Q: How can a small helical binder grip a protein surface where greasy side chains lie among charged groups and exposed backbone? The target here is a methyltransferase type 11 domain-containing protein from Bacteroidota.

Target sequence: MPEIHWDANLYNKQHHFVSDYGADVLQWLAPKPSEDILDVGCGTGDLAAQIAEKGANIFGVDASTDMIATARKTYPELAFEVVDATKLPYRQLFDAIFSNATFHWIENQEALVEGLFRSLKTGGRLVAEFGGKGNVKSIIDAIASAAAQLNLADKVVTNFWFFPAISTYTSLLEAKGFEVEQAWLFDRPTKLNGEDGMYVWINQFAQHAFKNLNPEEAESIKKLAVSILKPHYYNNGEWTADYKRLRIKAWKR

Starting 67-residue minibinder: MRALYEKLDPAERVYIHKFLRKIVRMKRSGGKISKEELERLIQQNPPSIQPILRTPEMKEFIEELIR

The predicted pose of the binder on its target:
């Protein structure tokens, strides 16, 4: 049970500094003292805590009960709630909304963007960074190619992520009332730990691709996909995932 | 306090957290918070939130917080 919300001594504790991970996207956010800021998809709360160190009133939400339980234990002075981002219950409460590595998991983008817009005060801003068009394309193509070679292409699902182009997402934002200030699509090749790093990555993040397959079929595709990727993405004991990110800043005027 | 909080919707919880954080910041700046200042802070909230801030459970929590 999360006791920490309602102990007055915990509310009086000064929170300690956290690492500066994510500082680059936080520069686009530019949090100021006393701003009310919502972190959508806050996970375990590390970036929310960095925002709070700037003096902002941070509120973190995530759909995962396990993530929120961890965030509450780690940062007992901060506010975290289990909330589905497509069902945000807020209206004109926040000076800013921040999100990192979350939006590409969400199928109902219209409900998401509507809720983000509704949750902002007039004059408020949205800053988000997530997977954009071309993100992990090599990995997706390898899975599809492996499935085709094994005559299983009709059972593999590769469209479960939302990786938009700049024009796709900026059009959606504008259609929902946002004024887009900045949009940036950029490569971020990312090292994966260990000699089995790509296999682990596929198991961790791409499991939905194999939902229509038995375990033996799925394993065969995963192993073949790793073999396809190895000549170009495994070097000197290190795997690289071809991440590509979309970062946006937009306003509710 | 826990029982009160669990009955609040998420938007109400945002206002409660904002209020409590303001109280803590005022205490840490070295000030005592008078009953008059507390009432003024309560009145800065929407009318739907103000009764929540005046419940006996909330009053007891606030008193512990500023002690």
């Amino acid at each position: 049970m999360p006791e920490i919300h309602w102990d007055a001594n915990l509310y009086n504790k000064q929170h300690h500094f956290v690492s500066d991970y994510g500082a680059d996207v936080l520069q686009w956010l530019a949090p100021k003292p006393s701003e009310d800021i919502l972190d959508v998809g806050c996970g375990t709360g590390d970036l929310a805590a960095q925002i709070a160190e700037k003096g902002a009133n941070i509120f973190g939400v995530d759909a995962s009960t396990d993530m929120i339980a961890t965030a509450r234990k780690t940062y007992p002075e901060l506010a975290f709630e289990v909330v589905d981002a497509t069902k945000l219950p807020y209206r004109q409460l926040f000076d800013a909304i921040f999100s990192n590595a979350t939006f590409h998991w969400i199928e109902n983008q219209e409900a998401l963007v509507e809720g983000l817009f509704r949750s902002l005060k007039t004059g408020g801003r949205l800053v988000a960074e997530f997977g954009g068009k071309g993100n992990v394309k090599s990995i997706i193509d390898a899975i599809a190619s492996a499935a085709a070679q094994l005559n299983l292409a009709d059972k593999v699902v590769t469209n479960f992520w939302f990786f938009p182009a700049i024009s796709t997402y900026t059009s959606l934002l504008e259609a929902k009332g946002f004024e887009v200030e900045q949009a940036w699509l950029f490569d971020r090749p990312t090292k994966l730990n260990g000699e089995d790093g790509m296999y682990v990555w596929i198991n961790q993040f791409a499991q939905h691709a194999f939902k229509n397959l038995n375990p033996e079929e799925a394993e065969s595709i995963k192993k073949l996909a790793v073999s396809i990727l190895k000549p170009h993405y495994y070097n000197n004991g290190e795997w690289t995932a071809d991440y590509k990110r979309l970062r946006i800043k937009a306003w509710k005027r | 306090m826990r029982a009160l909080y669990e009955k609040l919707d998420p938007a109400e919880r945002v206002y409660i957290h904002k209020f409590l954080r303001k109280i803590v910041r005022m205490k840490r700046s070295g000030g005592k918070i008078s009953k008059e200042e507390l009432e003024r802070l309560i009145q800065q909230n929407p009318p739907s939130i103000q009764p929540i801030l005046r419940t006996p459970e909330m009053k007891e929590f606030i008193e512990e917080l500023i002690r």

A: It has to cover the nonpolar patches while giving partners to the polar groups it takes out of water. Structures and binding changes alike are computed here, not measured in a lab.

At the start, the binder works mainly through helix 2. Its Val14 rests against target Phe59, Tyr90, Leu93 and Phe94, while its Arg13 and Lys18 form salt bridges to target Glu81 and Asp36, respectively. Each step alters the working design, the best one so far.

Q: What does Y5I do in helix 1?

A: Predicted affinity is about the same, so Tyr5 stays. Isoleucine cannot keep its hydrogen bond to target Glu81, but the binder shifts, and new contacts, including Ala11 against target Leu93, may compensate.

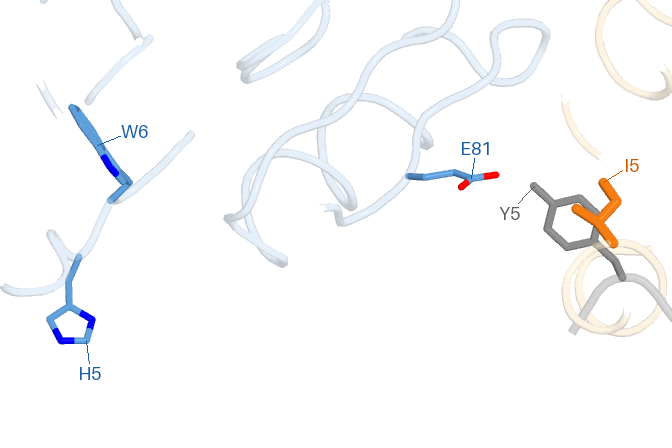
Y5I near target His5, Trp6 and Glu81, with the old side chain gray, the new one orange and target residues blue. Here and below, any dashes link polar atoms that lie close in one sampled model; a bond that most other predictions lack is treated as absent in the text.

Q: What about I16V, K27Q, R28S and L65I together?

A: Predicted binding is essentially unchanged, and none is kept. The pose moves, but these positions make no lasting target contact before or after.

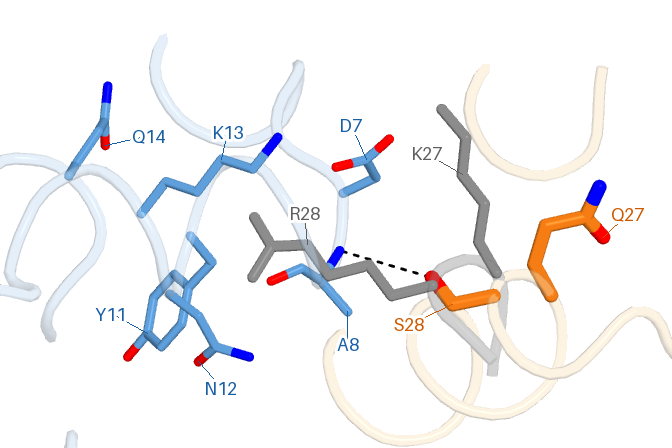
R28S and K27Q, with target Asp7, Tyr11 and Asn12.

Q: And A11L, V14S, L20F and L65I?

A: This set is predicted to weaken binding greatly and is dropped. The binder can no longer be placed reliably. Putting polar serine where Val14 meets a hydrophobic patch is a plausible cause, though the other substitutions could contribute.

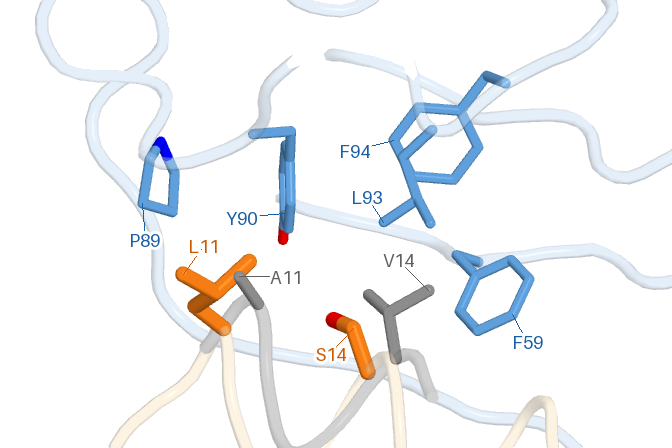
V14S and A11L, with target Phe59, Tyr90 and Leu93.

Q: What happens with R21Y, in helix 2?

A: The variant is predicted to bind far more tightly and becomes the working design. Arg21 only grazes target Glu77. In a shifted pose, Tyr21 lies against target Asn57, Ile58, Phe59 and Leu78 and hydrogen-bonds to the backbone of Ile58 and Ala79. Tyrosine seems to suit this spot because its ring covers surface while its hydroxyl can both donate and accept a hydrogen bond.

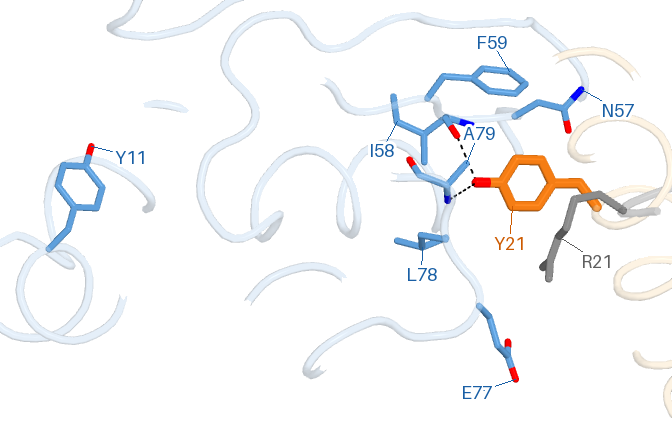
R21Y, with target Asn57, Ile58, Phe59 and Ala79.

Q: How do P10L, V14A, H17M and M26L fare, all in that helix?

A: They are predicted to strengthen binding, and all four join the working design. As the pose adjusts, Leu10 keeps proline's contact with target Pro89, gives up Tyr90 and reaches Glu81 and Val83. The smaller Ala14 retains only target Phe59 and Tyr90. Met17 keeps target Ala79 but loses Phe59, and Leu26 stays off the interface. Leucine's longer reach may help, but no single substitution can take the credit.

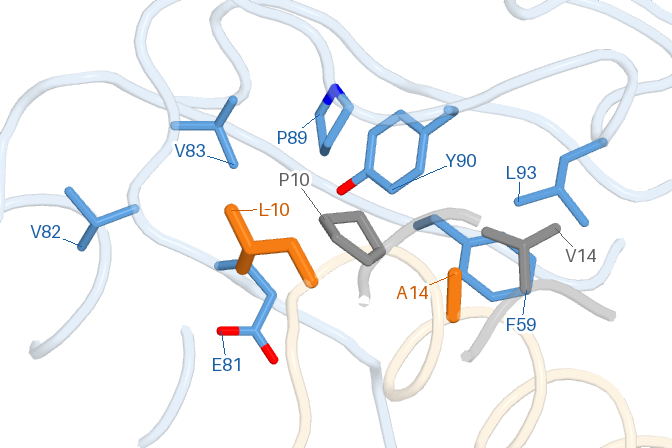
V14A and P10L, with target Phe59, Val83, Pro89 and Tyr90.

Q: What does M58V do in helix 5?

A: It leaves predicted affinity about level and is not adopted. Neither side chain has a steady partner on the target.

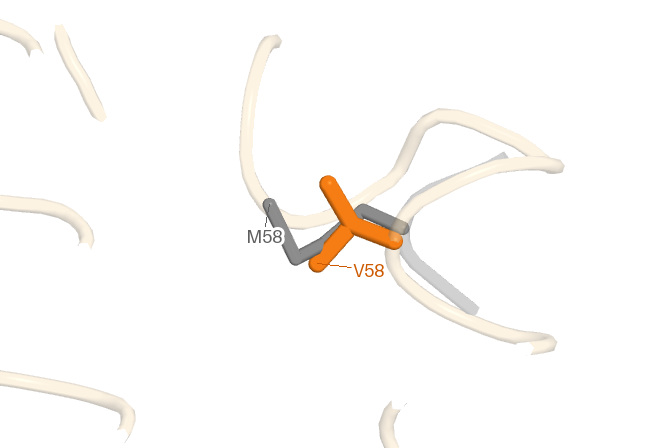
M58V, with no target residue near enough to draw.

Q: And R2Y, K18E, Y21W and F61L?

A: Predicted affinity is far lower, so the working design stands. No dependable pose emerges. Glutamate at 18 would replace a salt bridge to target Asp36 with repulsion, and tryptophan may fit poorly in Tyr21's place, but this step cannot separate those effects.

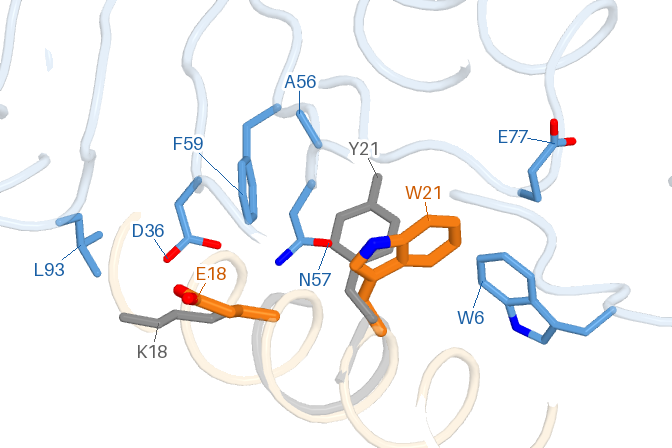
Y21W and K18E laid onto the earlier pose, with target Asp36, Asn57 and Phe59.

Q: What about E6L, R13K, Y15F and Y21F?

A: These are expected to reduce affinity sharply and are discarded. The binder's placement becomes uncertain. Phenylalanine lacks Tyr21's hydroxyl, and lysine may not reproduce Arg13's pairing with target Glu81, so either could matter.

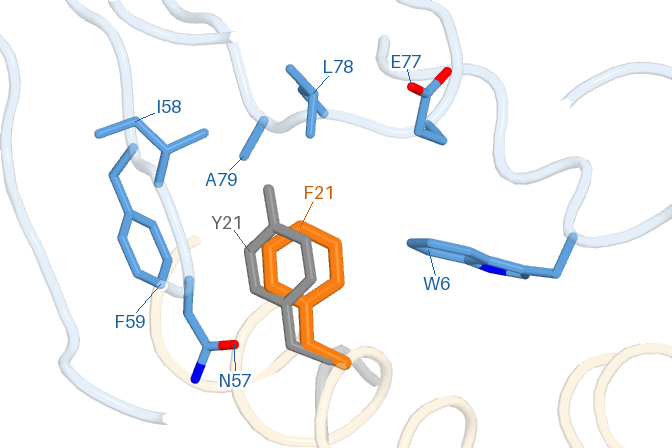
Y21F laid onto the earlier pose, with target Ile58, Phe59 and Ala79.

Q: And Y21F alone?

A: It too is predicted to bind much more weakly, so Tyr21 stays. Phe21 still touches target Asn57 and Phe59, but loses both backbone hydrogen bonds and the packing against Ile58, Leu78 and Ala79. Only the hydroxyl differs, which suggests that it anchors the ring. Its loss could be enough to explain the previous step.

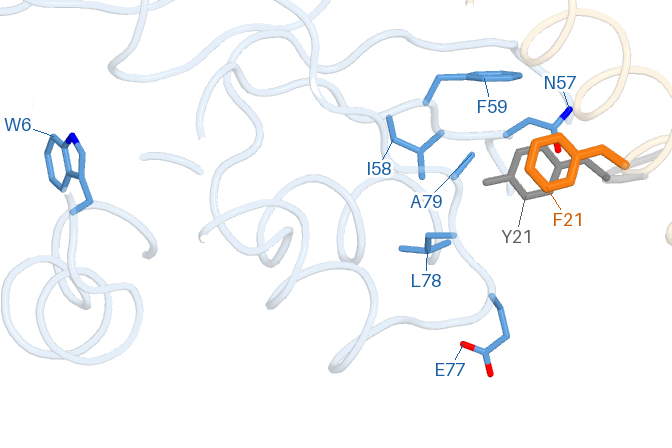
Y21F, with target Asn57, Ile58, Leu78 and Ala79.

Q: What comes of Y5N?

A: It is predicted to diminish binding greatly and is not kept. The hydrogen bond to target Glu81 disappears, yet isoleucine loses it without penalty in the starting design. The contacts alone don't explain the difference. Asparagine's polarity or poorer fit in helices might, as might the changed background.

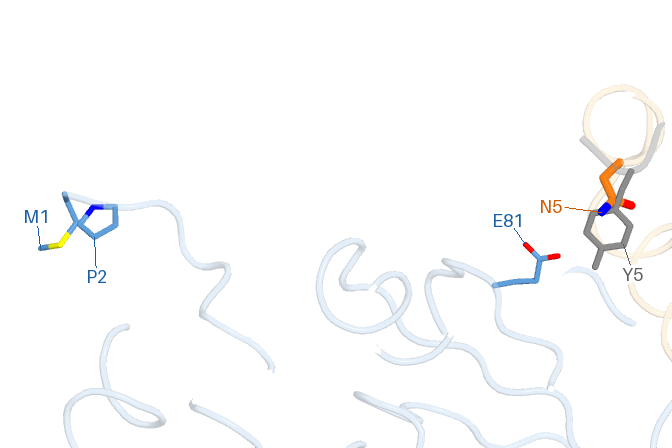
Y5N, with target Met1, Pro2 and Glu81.

Q: What if Y21R restores the original arginine?

A: Predicted affinity is much lower, and the working design keeps tyrosine. The variant has no well-defined pose. Arginine can donate hydrogen bonds, but its flexible, charged side chain apparently cannot replace a hydroxyl held on a rigid ring.

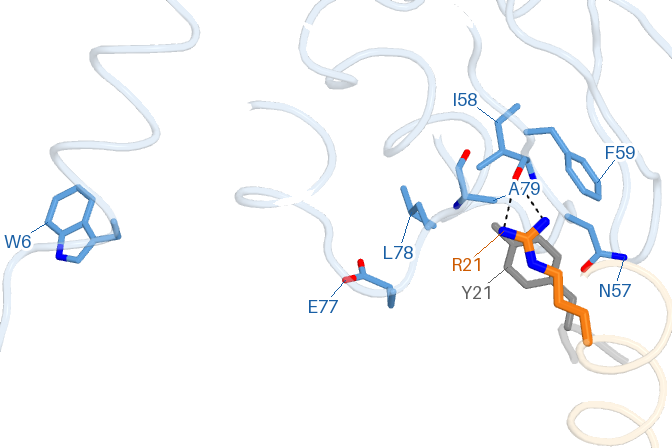
Y21R, with target Ile58, Phe59 and Glu77.

Q: How about A14V, Y21L, V24I and F61Y?

A: Together they are predicted to weaken binding and are set aside. Val14 regains target Leu93 and Phe94, while Ile24 and Tyr61 reach target Ile4 and Met1, respectively. Leu21, however, touches only target Asn57 and makes no backbone hydrogen bonds, and Tyr5 loses its bond to target Glu81. The added packing seems not to repay these losses.

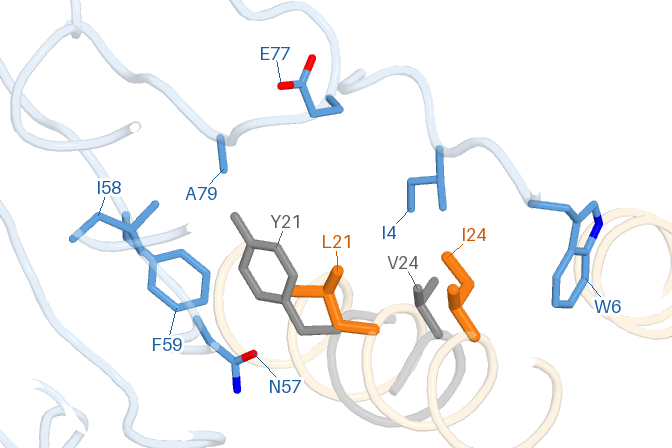
Y21L and V24I, with target Ile4, Asn57 and Phe59.

Q: What does R13Y do?

A: It is expected to reduce affinity severely, so Arg13 remains. The variant cannot be positioned with confidence. Neutral tyrosine cannot form the salt bridge to target Glu81, which suggests that this pairing outweighs any repulsion Arg13 feels from nearby target Arg72.

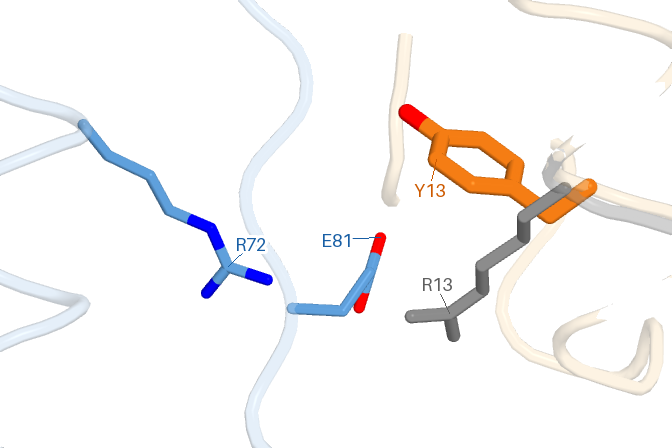
R13Y, with target Arg72 and Glu81.

Q: And L10H?

A: This variant is predicted to bind more weakly, and Leu10 stays. His10 keeps target Glu81 and Val83 and adds a hydrogen bond to the backbone of Val82, but loses Pro89. The new bond may not cover the lost packing and the cost of taking a polar ring out of water.

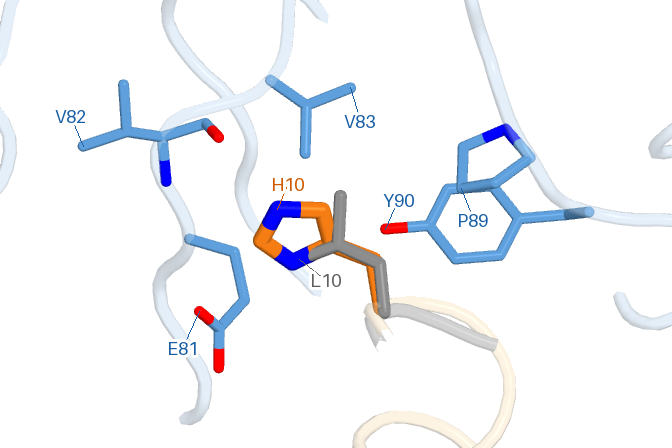
L10H, with target Glu81, Val82, Val83 and Pro89.

Q: What about R2K, in helix 1?

A: Predicted binding hardly moves, and the working design stays as it is. The charge is conserved, and neither residue engages the target steadily.

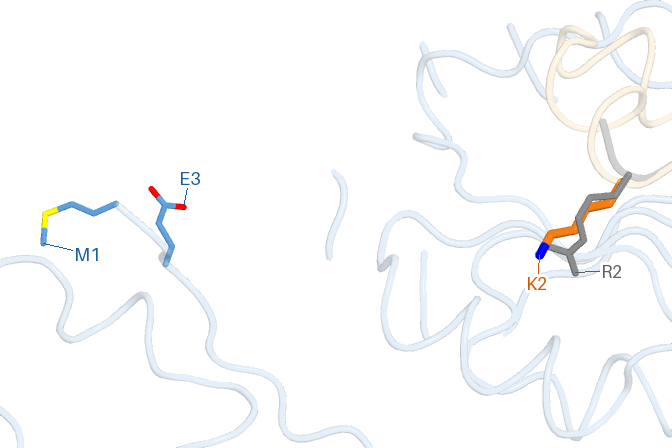
R2K, with target Met1 and Glu3.

Q: How do E6D, R25V, R28S and L65F fare?

A: Predicted affinity is lower, so none carries forward. Val25 loses arginine's hydrogen bonds to target Ser34, Asn57 and the Gly55 backbone, and Phe65 loses leucine's contact with target Trp6. Binder positions 6 and 28 gain or lose only glancing contacts. The missing hydrogen bonds are a likely contributor, though their effect is not isolated.

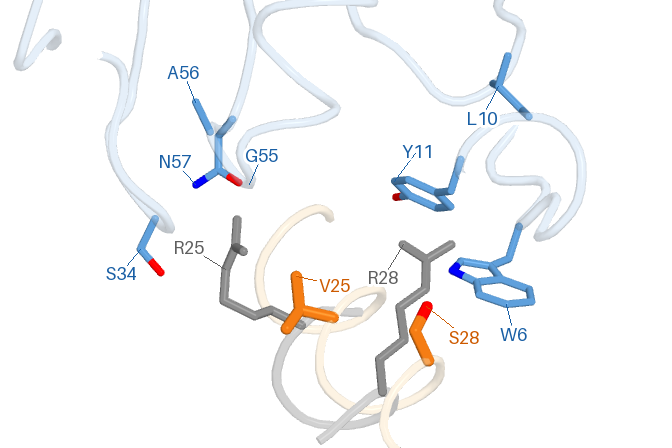
R25V and R28S, with target Ser34, Gly55 and Asn57.

Q: And M1L, Y5V, E6F and F61I?

A: The set is predicted to diminish binding and is left behind. Among these positions, the only contact lost is Tyr5's hydrogen bond to target Glu81. Given the Y5I result, that may not be the whole explanation.

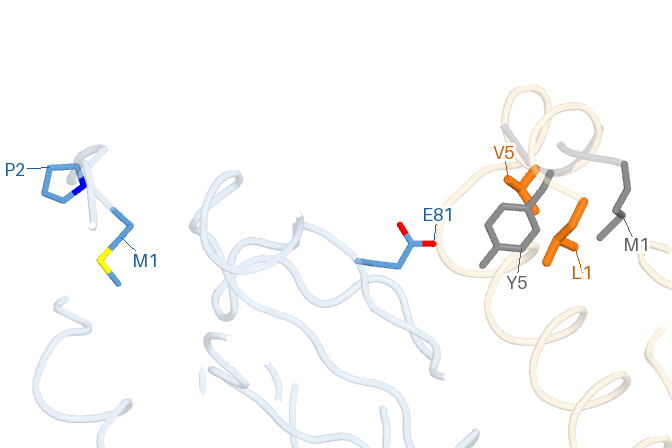
Y5V and M1L, with target Met1, Pro2 and Glu81.

Q: What happens with R2Q, Y15E, K18F and R25K?

A: They are expected to reduce affinity and are not adopted. Phe18 spreads onto target Asn57, Leu93 and Phe94 but forfeits the salt bridge to Asp36. Lys25 keeps the bonds to target Gly55 and Asn57 while losing Ser34, and Glu15 still touches target Leu93. The pose also shifts, and Tyr21 loses its packing against target Phe59 and Ala79. Broader contact at 18 apparently does not offset the rest.

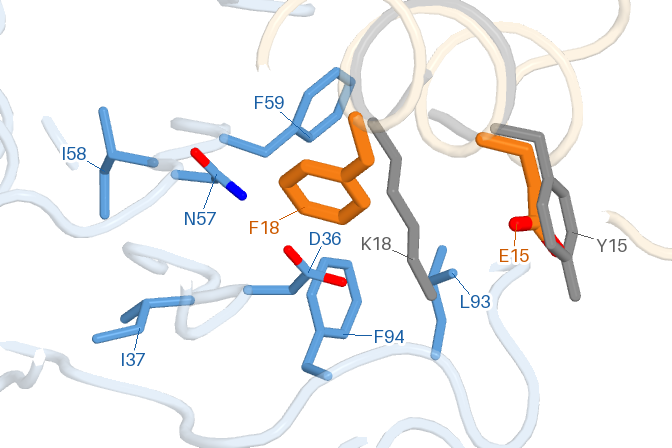
K18F and Y15E, with target Asp36, Phe59 and Leu93.

Q: Which design is best overall?

A: The one carrying R21Y together with P10L, V14A, H17M and M26L. It is predicted to bind far more tightly than the start, with a confidently modelled interface.

Final sequence: MRALYEKLDLAERAYIMKFLYKIVRLKRSGGKISKEELERLIQQNPPSIQPILRTPEMKEFIEELIR

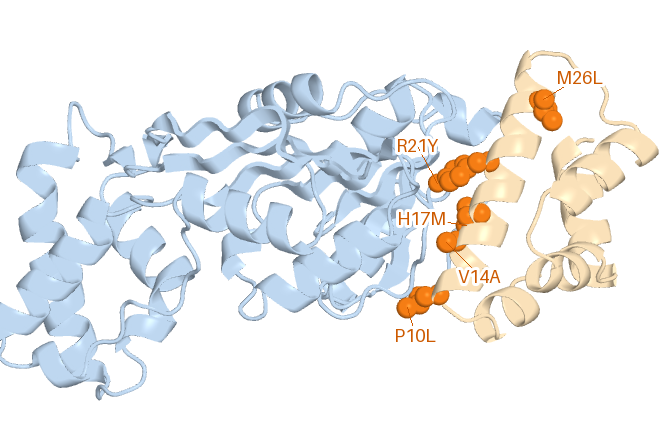
The final complex, with the target pale blue, the binder pale orange and side chains that differ from the start as orange spheres.

Q: So what does this target want from a binder?

A: The predictions favor a helix with tyrosine at 21, packing against the target around Phe59 and bonding to the backbone of Ile58 and Ala79. They favor arginine at 13 for target Glu81, and leucine at 10 for target Val83 and Pro89. Tyrosine is worth keeping at 5, although its hydrogen bond may not be the reason.

Less firmly, because the substitutions come in groups, they favor a small nonpolar residue at 14, lysine at 18 facing target Asp36, and arginine at 25 for target Ser34, Gly55 and Asn57. They disfavor removing the hydroxyl at 21, placing asparagine at 5 or histidine at 10, and trading a salt bridge for an aromatic ring.